# Nanobody design against ribonuclease VapC

The starting design is a nanobody (VHH) that rests mainly with its CDR3 loop against the target, ribonuclease VapC from a Chloroflexota bacterium. All structures and binding outcomes here are computational predictions, and none comes from an assay.

Target: MPVFLDTNIILRHLLRDDEEKAYRCKDFLSQLEQAKIKARTSDIVIHEVVFVLERTYRQPKAEIRDLLLPIILFPGLILPGKRQYARAFDLYVGKNISFADASNAALMERLNITEVVSYDLHFDRIEGLKRIEP

Starting nanobody: QVQLQESGGGLVQAGGSLRLSCAASGNLFNINRMGWYRQAPGKERELVAGINRDGDTNYADSVKGRFTISRDNAKNTVYLQMNSLKPEDTAVYYCAVLKRERSDFAYLRTYWGQGTQVTVSS

Structure prediction before any mutation:
Amino acid sequence: MPVFLDTNIILRHLLRDDEEKAYRCKDFLSQLEQAKIKARTSDIVIHEVVFVLERTYRQPKAEIRDLLLPIILFPGLILPGKRQYARAFDLYVGKNISFADASNAALMERLNITEVVSYDLHFDRIEGLKRIEP
Amino acid sequence: QVQLQESGGGLVQAGGSLRLSCAASGNLFNINRMGWYRQAPGKERELVAGINRDGDTNYADSVKGRFTISRDNAKNTVYLQMNSLKPEDTAVYYCAVLKRERSDFAYLRTYWGQGTQVTVSS
Repeated sequence: MPVFLDTNIILRHLLRDDEEKAYRCKDFLSQLEQAKIKARTSDIVIHEVVFVLERTYRQPKAEIRDLLLPIILFPGLILPGKRQYARAFDLYVGKNISFADASNAALMERLNITEVVSYDLHFDRIEGLKRIEP
Repeated sequence: QVQLQESGGGLVQAGGSLRLSCAASGNLFNINRMGWYRQAPGKERELVAGINRDGDTNYADSVKGRFTISRDNAKNTVYLQMNSLKPEDTAVYYCAVLKRERSDFAYLRTYWGQGTQVTVSS
């Protein structure tokens, strides 16, 4: 049975405030990388990590991608639709839009949805999407 | 391995000014952000000011307009100019550096100085 991977495990590795706990978190993540164990996570966890790195630690979007995307793609990490995060990060970095909007746009591309009902003008930055107001 | 040496702390009367300096040495590759934190007795350590590699800065609300962070890249030194000091600013001030590092995969490590005492008398 897989366990659930919580936000703080990723953050303790990424933001080494407590060296002993950071090492243990790194070791656990390494086992996910090697597919020795499996753990499930959620999109909410991924978005919390991005929020902390962006808002609390003021990291640039490209740095956040470089830190987090490799972890998301670990073979032992179970997250439905996780492959779309590569595209979500491309949009997040390349179009300078929120991670939420980038994630939704990546989902729309995978589902072949080309029209979005929204008042958010940021969708106009995304090639191939047509924004519609209600 | 990054070593941080703070200087410039001391005792000052309310309304006065101090300038803190923090010189960084060692492996200074991939430093993403430098900053100042402070910790008063019985309180948690809090961010005072930070400066990113690109020069973007941010400040705690309690010090905005009174404190200015800057850096000298040639000297690998970050400064905190503290004006209009209040007794509430009394704390140990710590320099911090946020560095991208890698073991099996990437992470950010915070390096801390030993701290310098700032005491503001009423």

Numbering is sequential along each chain, without an antibody scheme. In CDR3, F105 lies against target H13, K26, L29, S30, E33 and F74, and Y107 against target H13, L14 and R16. Binder L108 pairs its backbone with target L14 and touches target L15, Q59 and L67. Binder R100 and D104 form salt bridges with target E63 and K26, respectively. CDR1 and CDR2 meet the target loop at R58 and Q59.

Each candidate makes swaps in the template, the best nanobody so far, and is compared with it.

Candidate 1. N52->D + L98->F + L108->A gives a large predicted loss. In the template, N52 of CDR2 hydrogen-bonds to the target R58 backbone and L98 of CDR3 leans on target Y57. The variant has no reliable pose. Alanine probably leaves the space at 108 underfilled, though any of the swaps could contribute.

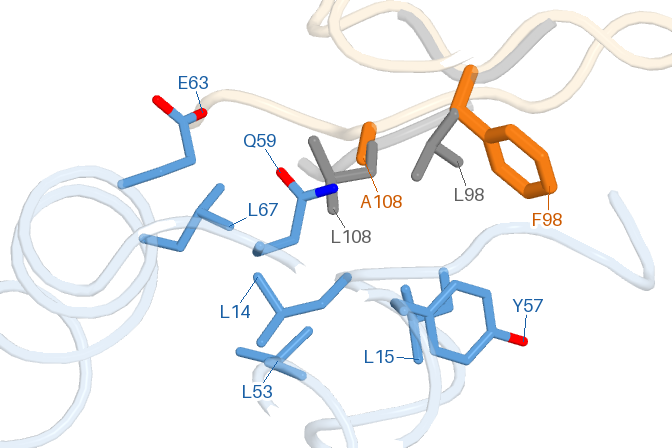
L108->A and L98->F laid onto the template's pose near target L15, Y57 and L67, with old side chains gray, new ones orange and target residues blue. In every panel, a dashed line is a polar contact in that particular model; only those that persist from model to model count as bonds in the text.

Candidate 2. With N52->S + R100->A + L108->F, computed binding goes down sharply. No placement is dependable. Alanine cannot keep the salt bridge to target E63, and a rigid ring may not fit where leucine does.

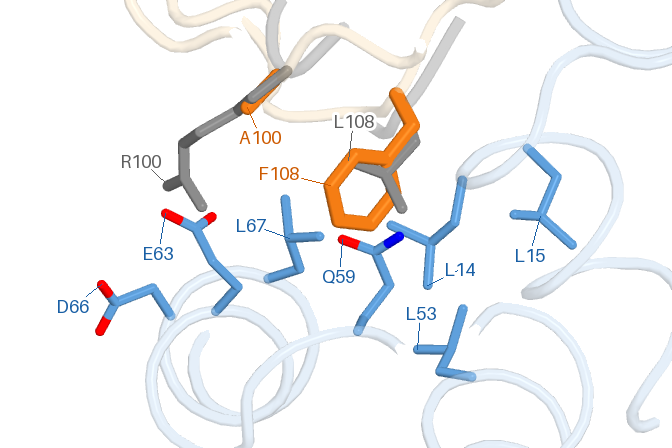
L108->F and R100->A near target L15, E63 and L67.

Candidate 3. Y107->R is predicted to weaken binding greatly. This swap alone leaves the pose unresolved. The tyrosine's ring lies against target H13, L14 and R16, and arginine plausibly disrupts that fit while bringing a positive charge close to another.

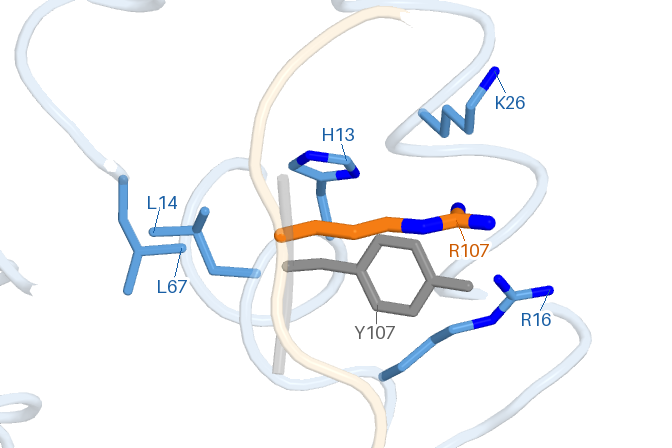
Y107->R near target H13, L14 and R16.

Candidate 4. R100->Q + L108->E is computed to be very unfavorable. The model cannot place this variant with confidence. Glutamine lacks the charge to pair with target E63, and glutamate is likely a poor neighbor for target L15 and L67.

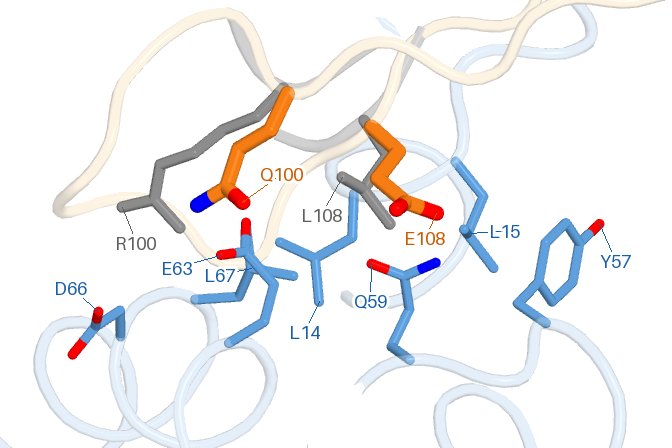
L108->E and R100->Q laid onto the template's pose near target L15, E63 and L67.

Candidate 5. N32->G + N58->Y + S103->I leaves computed binding about level. Glycine in CDR1 gives up the hydrogen bond to target Q59, and tyrosine rests on target R58 as the asparagine did. I103 gains contact with target K26, while binder L108 loses touch with target L15. These changes may offset one another, and the starting design remains the template.

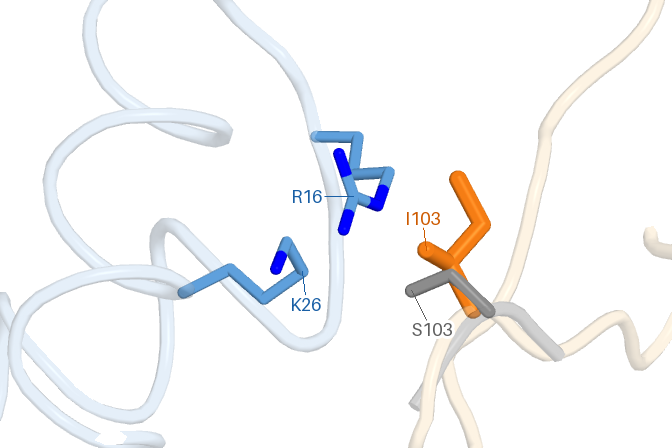
S103->I near target R16 and K26.

Candidate 6. For L98->I + L108->R, the result is a steep predicted loss. No trustworthy pose emerges. The first swap keeps a hydrophobic group for target Y57, whereas the second puts a charge in a largely nonpolar spot, making it the likelier cause.

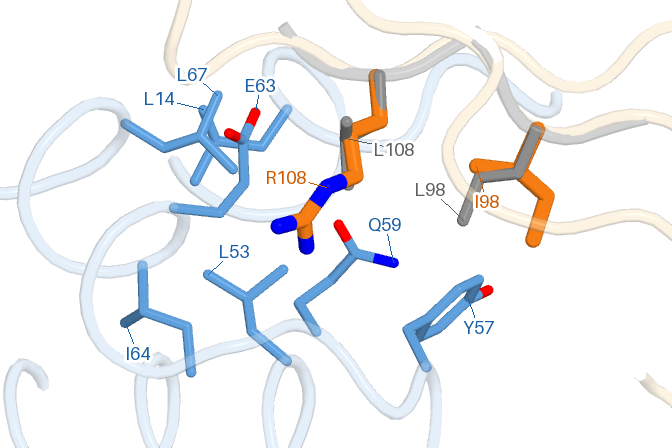
L108->R and L98->I laid onto the template's pose near target L14, Y57 and L67.

Candidate 7. D104->R + R109->Q is predicted to strengthen binding. Position 104 trades a salt bridge with target K26 for one with target E33 and also reaches target Q34. R109 only grazes target E19, but Q109 hydrogen-bonds to it and lies along target R16, perhaps more easily for being neutral. Elsewhere, binder D56 gains a salt bridge to target R58, and binder L98 eases off target Y57. Both swaps enter the template, with their separate shares unknown.

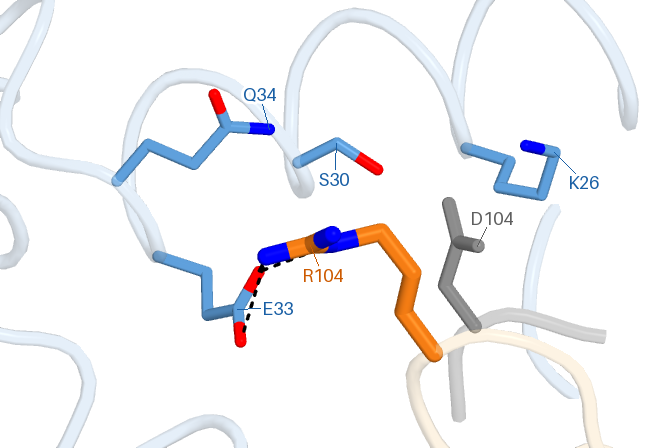
D104->R near target K26, E33 and Q34.

Candidate 8. Computed binding goes far down with D56->Q + Y107->E. Q56 replaces the salt bridge to target R58 with a hydrogen bond and packing. E107 leaves target H13, L14 and R16 to pair with target K26, and binder L108 loses its backbone bond to target L14. Fresh contacts appear, including binder Y37 on target D17, but apparently cannot offset the displacement of CDR3.

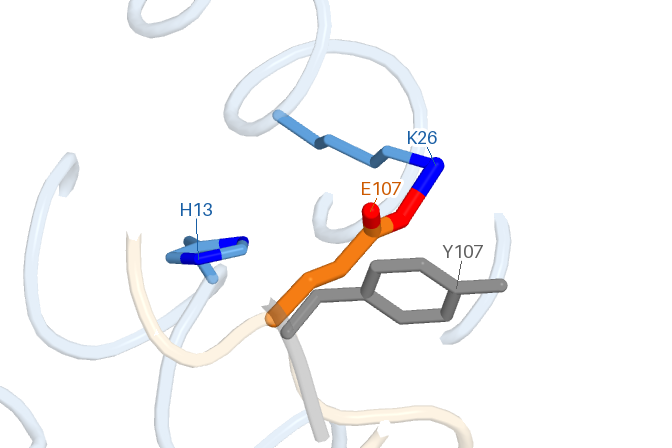
Y107->E near target H13 and K26, with the old binder laid onto the new pose.

Candidate 9. L98->P + Y107->M + T110->F brings a heavy predicted loss. The binding position becomes uncertain. Methionine lacks the flat ring of Y107, phenylalanine has no hydroxyl to bond with the target L15 backbone as T110 does, and proline may distort the base of CDR3.

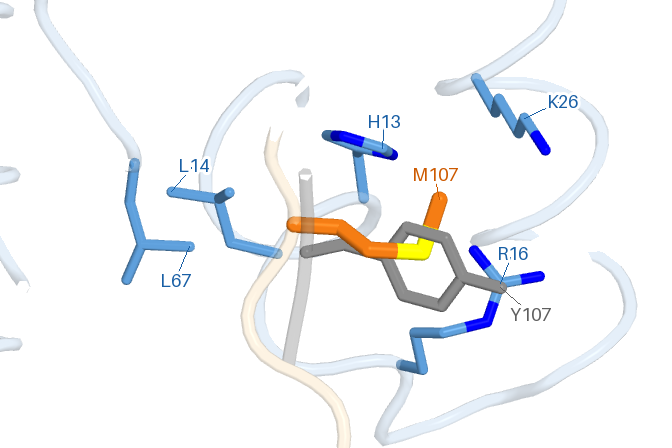
Y107->M near target H13, L14 and R16.

Candidate 10. N52->G + R100->T + R104->P is computed to be unfavorable. G52 loses the hydrogen bond to the target R58 backbone. T100 offers a hydrogen bond to target E63, where arginine bridges both E63 and D66, and P104 only brushes target E33. The binder D56 salt bridge also goes. Losing these charge pairs plausibly explains the decline.

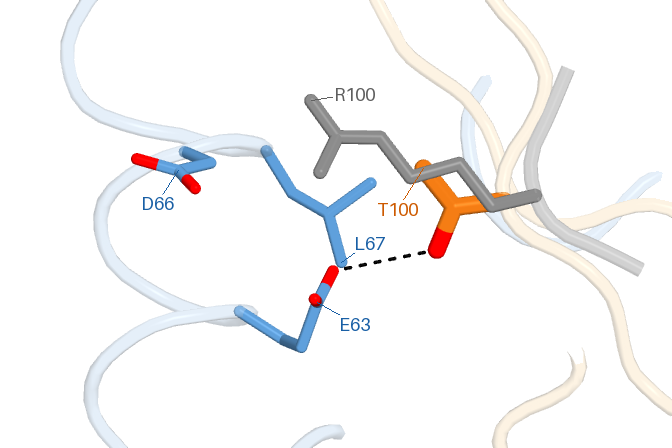
R100->T near target E63, D66 and L67.

Candidate 11. N52->I + T57->S + L108->I is predicted to weaken binding severely. There is no settled pose to inspect. I52 has no side-chain donor for the target R58 backbone, while T57 has little contact to lose. Isoleucine's different branching may also matter at 108, but that swap is not isolated.

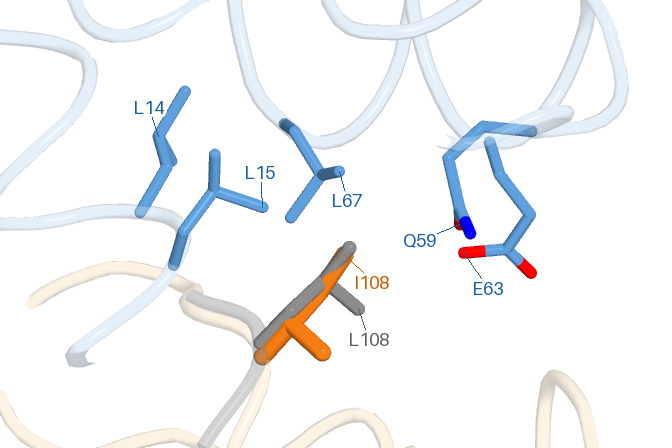
L108->I near target L14, L15 and L67.

Candidate 12. With R33->M + L98->F + Y107->R, the predicted loss is large. The placement is unreliable. Binder R33 and L98 touch the target only lightly in this template, so the likely cause is arginine at 107, which has the same effect alone in candidate 3.

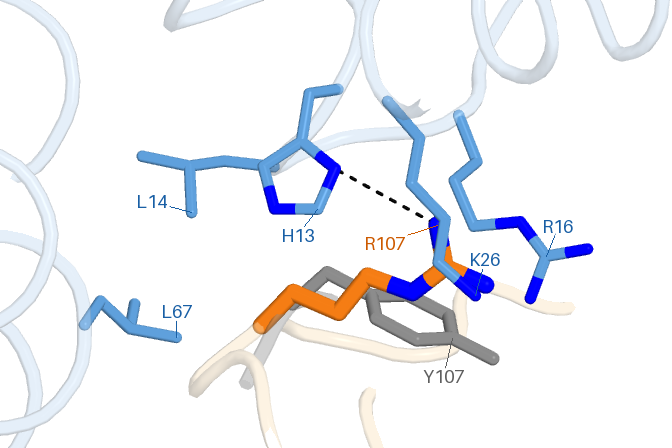
Y107->R near target H13, R16 and K26.

Candidate 13. R104->S + Y107->F + L108->S sends computed binding down steeply. The nanobody adopts a different pose. S104 has a hydrogen bond to target E33 in place of the salt bridge, F107 moves to target K26, and S108 bonds through its backbone to target H13 instead of L14. A ring at 107 seems insufficient to hold the loop amid these changes.

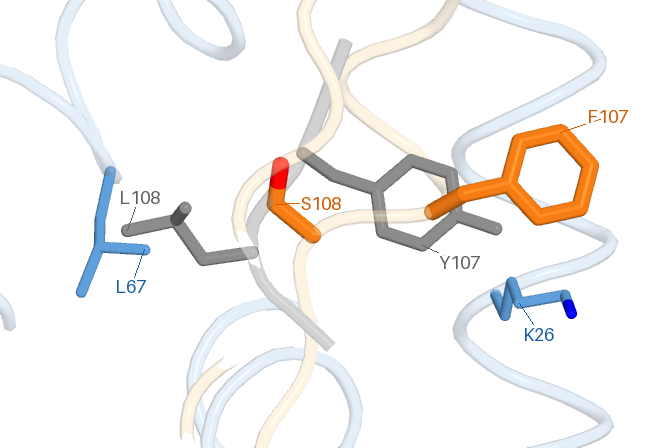
L108->S and Y107->F near target K26 and L67, with the old binder laid onto the new pose.

Candidate 14. F105->W yields a large predicted gain. Tryptophan keeps the contacts with target H13, S30 and F74, lets go of L29, and adds packing and a hydrogen bond with target E33. A larger ring with an NH donor appears to suit this partly polar patch between helices. Binder R33 and N58 also gain hydrogen bonds to the target T56 backbone, though binder A106 loses its bond to target H13. This becomes the template.

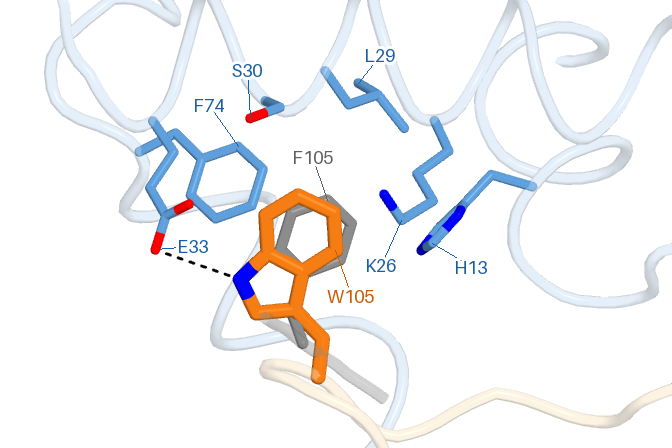
F105->W near target H13, S30, E33 and F74.

Candidate 15. Computed binding goes up with R33->F + D56->E + A106->P. F33 gives up hydrogen bonds to the backbone of target T56 and Y57 and lies against target Y57 and R58. E56 touches target R58 without the former salt bridge. P106 sits on target L67, which alanine scarcely reaches, and may stiffen CDR3. Binder T57 also gains a backbone hydrogen bond to target R58. Better packing may outweigh the lost polar bonds, and all three swaps are carried forward.

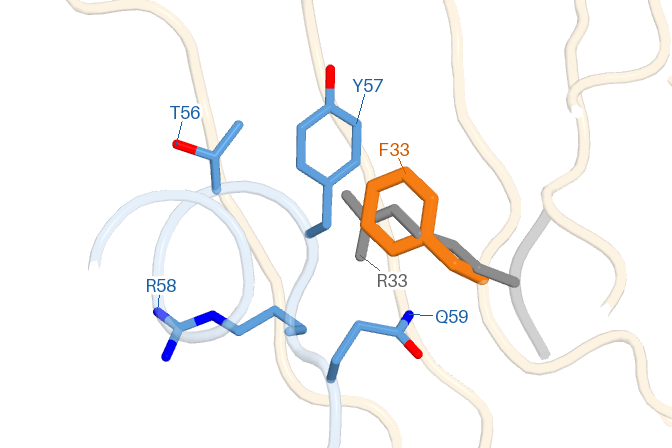
R33->F near target T56, Y57, R58 and Q59.

Candidate 16. T57->N + L108->D is computed to be strongly unfavorable. No convincing pose is found. T57 bonds to target R58 through its backbone, which asparagine could also do, so suspicion falls on the short, charged aspartate facing target L15 and L67.

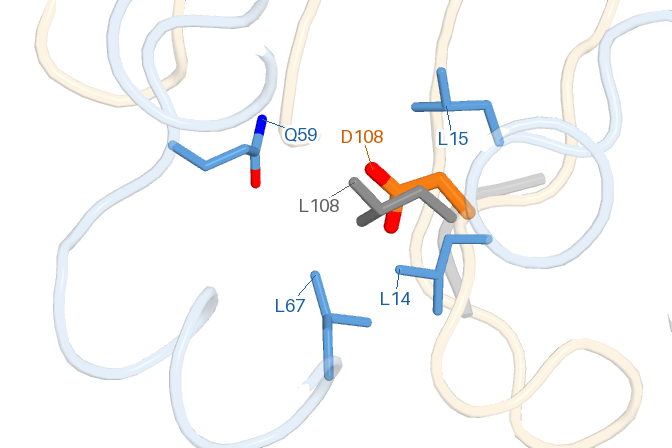
L108->D laid onto the template's pose near target L14, L15, Q59 and L67.

The best design is candidate 15, which carries R33->F + D56->E + D104->R + F105->W + A106->P + R109->Q. It has a confidently modelled interface and is predicted to bind far better than the start.

Final nanobody: QVQLQESGGGLVQAGGSLRLSCAASGNLFNINFMGWYRQAPGKERELVAGINRDGETNYADSVKGRFTISRDNAKNTVYLQMNSLKPEDTAVYYCAVLKRERSRWPYLQTYWGQGTQVTVSS

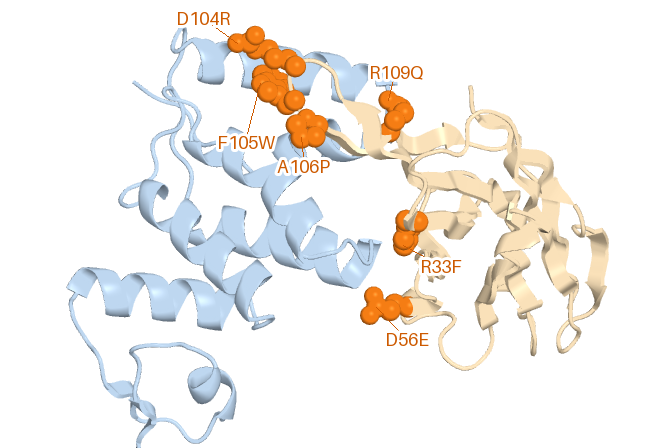
The final complex, with the target pale blue, the binder pale orange and side chains that differ from the start as orange spheres.

The predictions favor an interface carried by binder positions 105, 107 and 108. Tryptophan at 105 gives the clearest gain, covering the patch between target H13, E33 and F74. Position 107 favors tyrosine against target L14 and R16, and 108 favors leucine against target L15 and L67, with its backbone paired to target L14. Every candidate that replaces either has a large predicted loss, although only Y107->R is tested alone.

Around this core, with evidence only from combined swaps, the predictions favor arginines at binder 100 and 104 for target E63 and E33, glutamine at 109 for target R16 and E19, and proline at 106 for target L67. Near target Y57 and R58, they favor an aromatic ring at binder 33 and the asparagine donor at 52. The changes to avoid are charges at 107 or 108, reshaping the leucine at 108, and removing the arginines that face the target's acidic residues.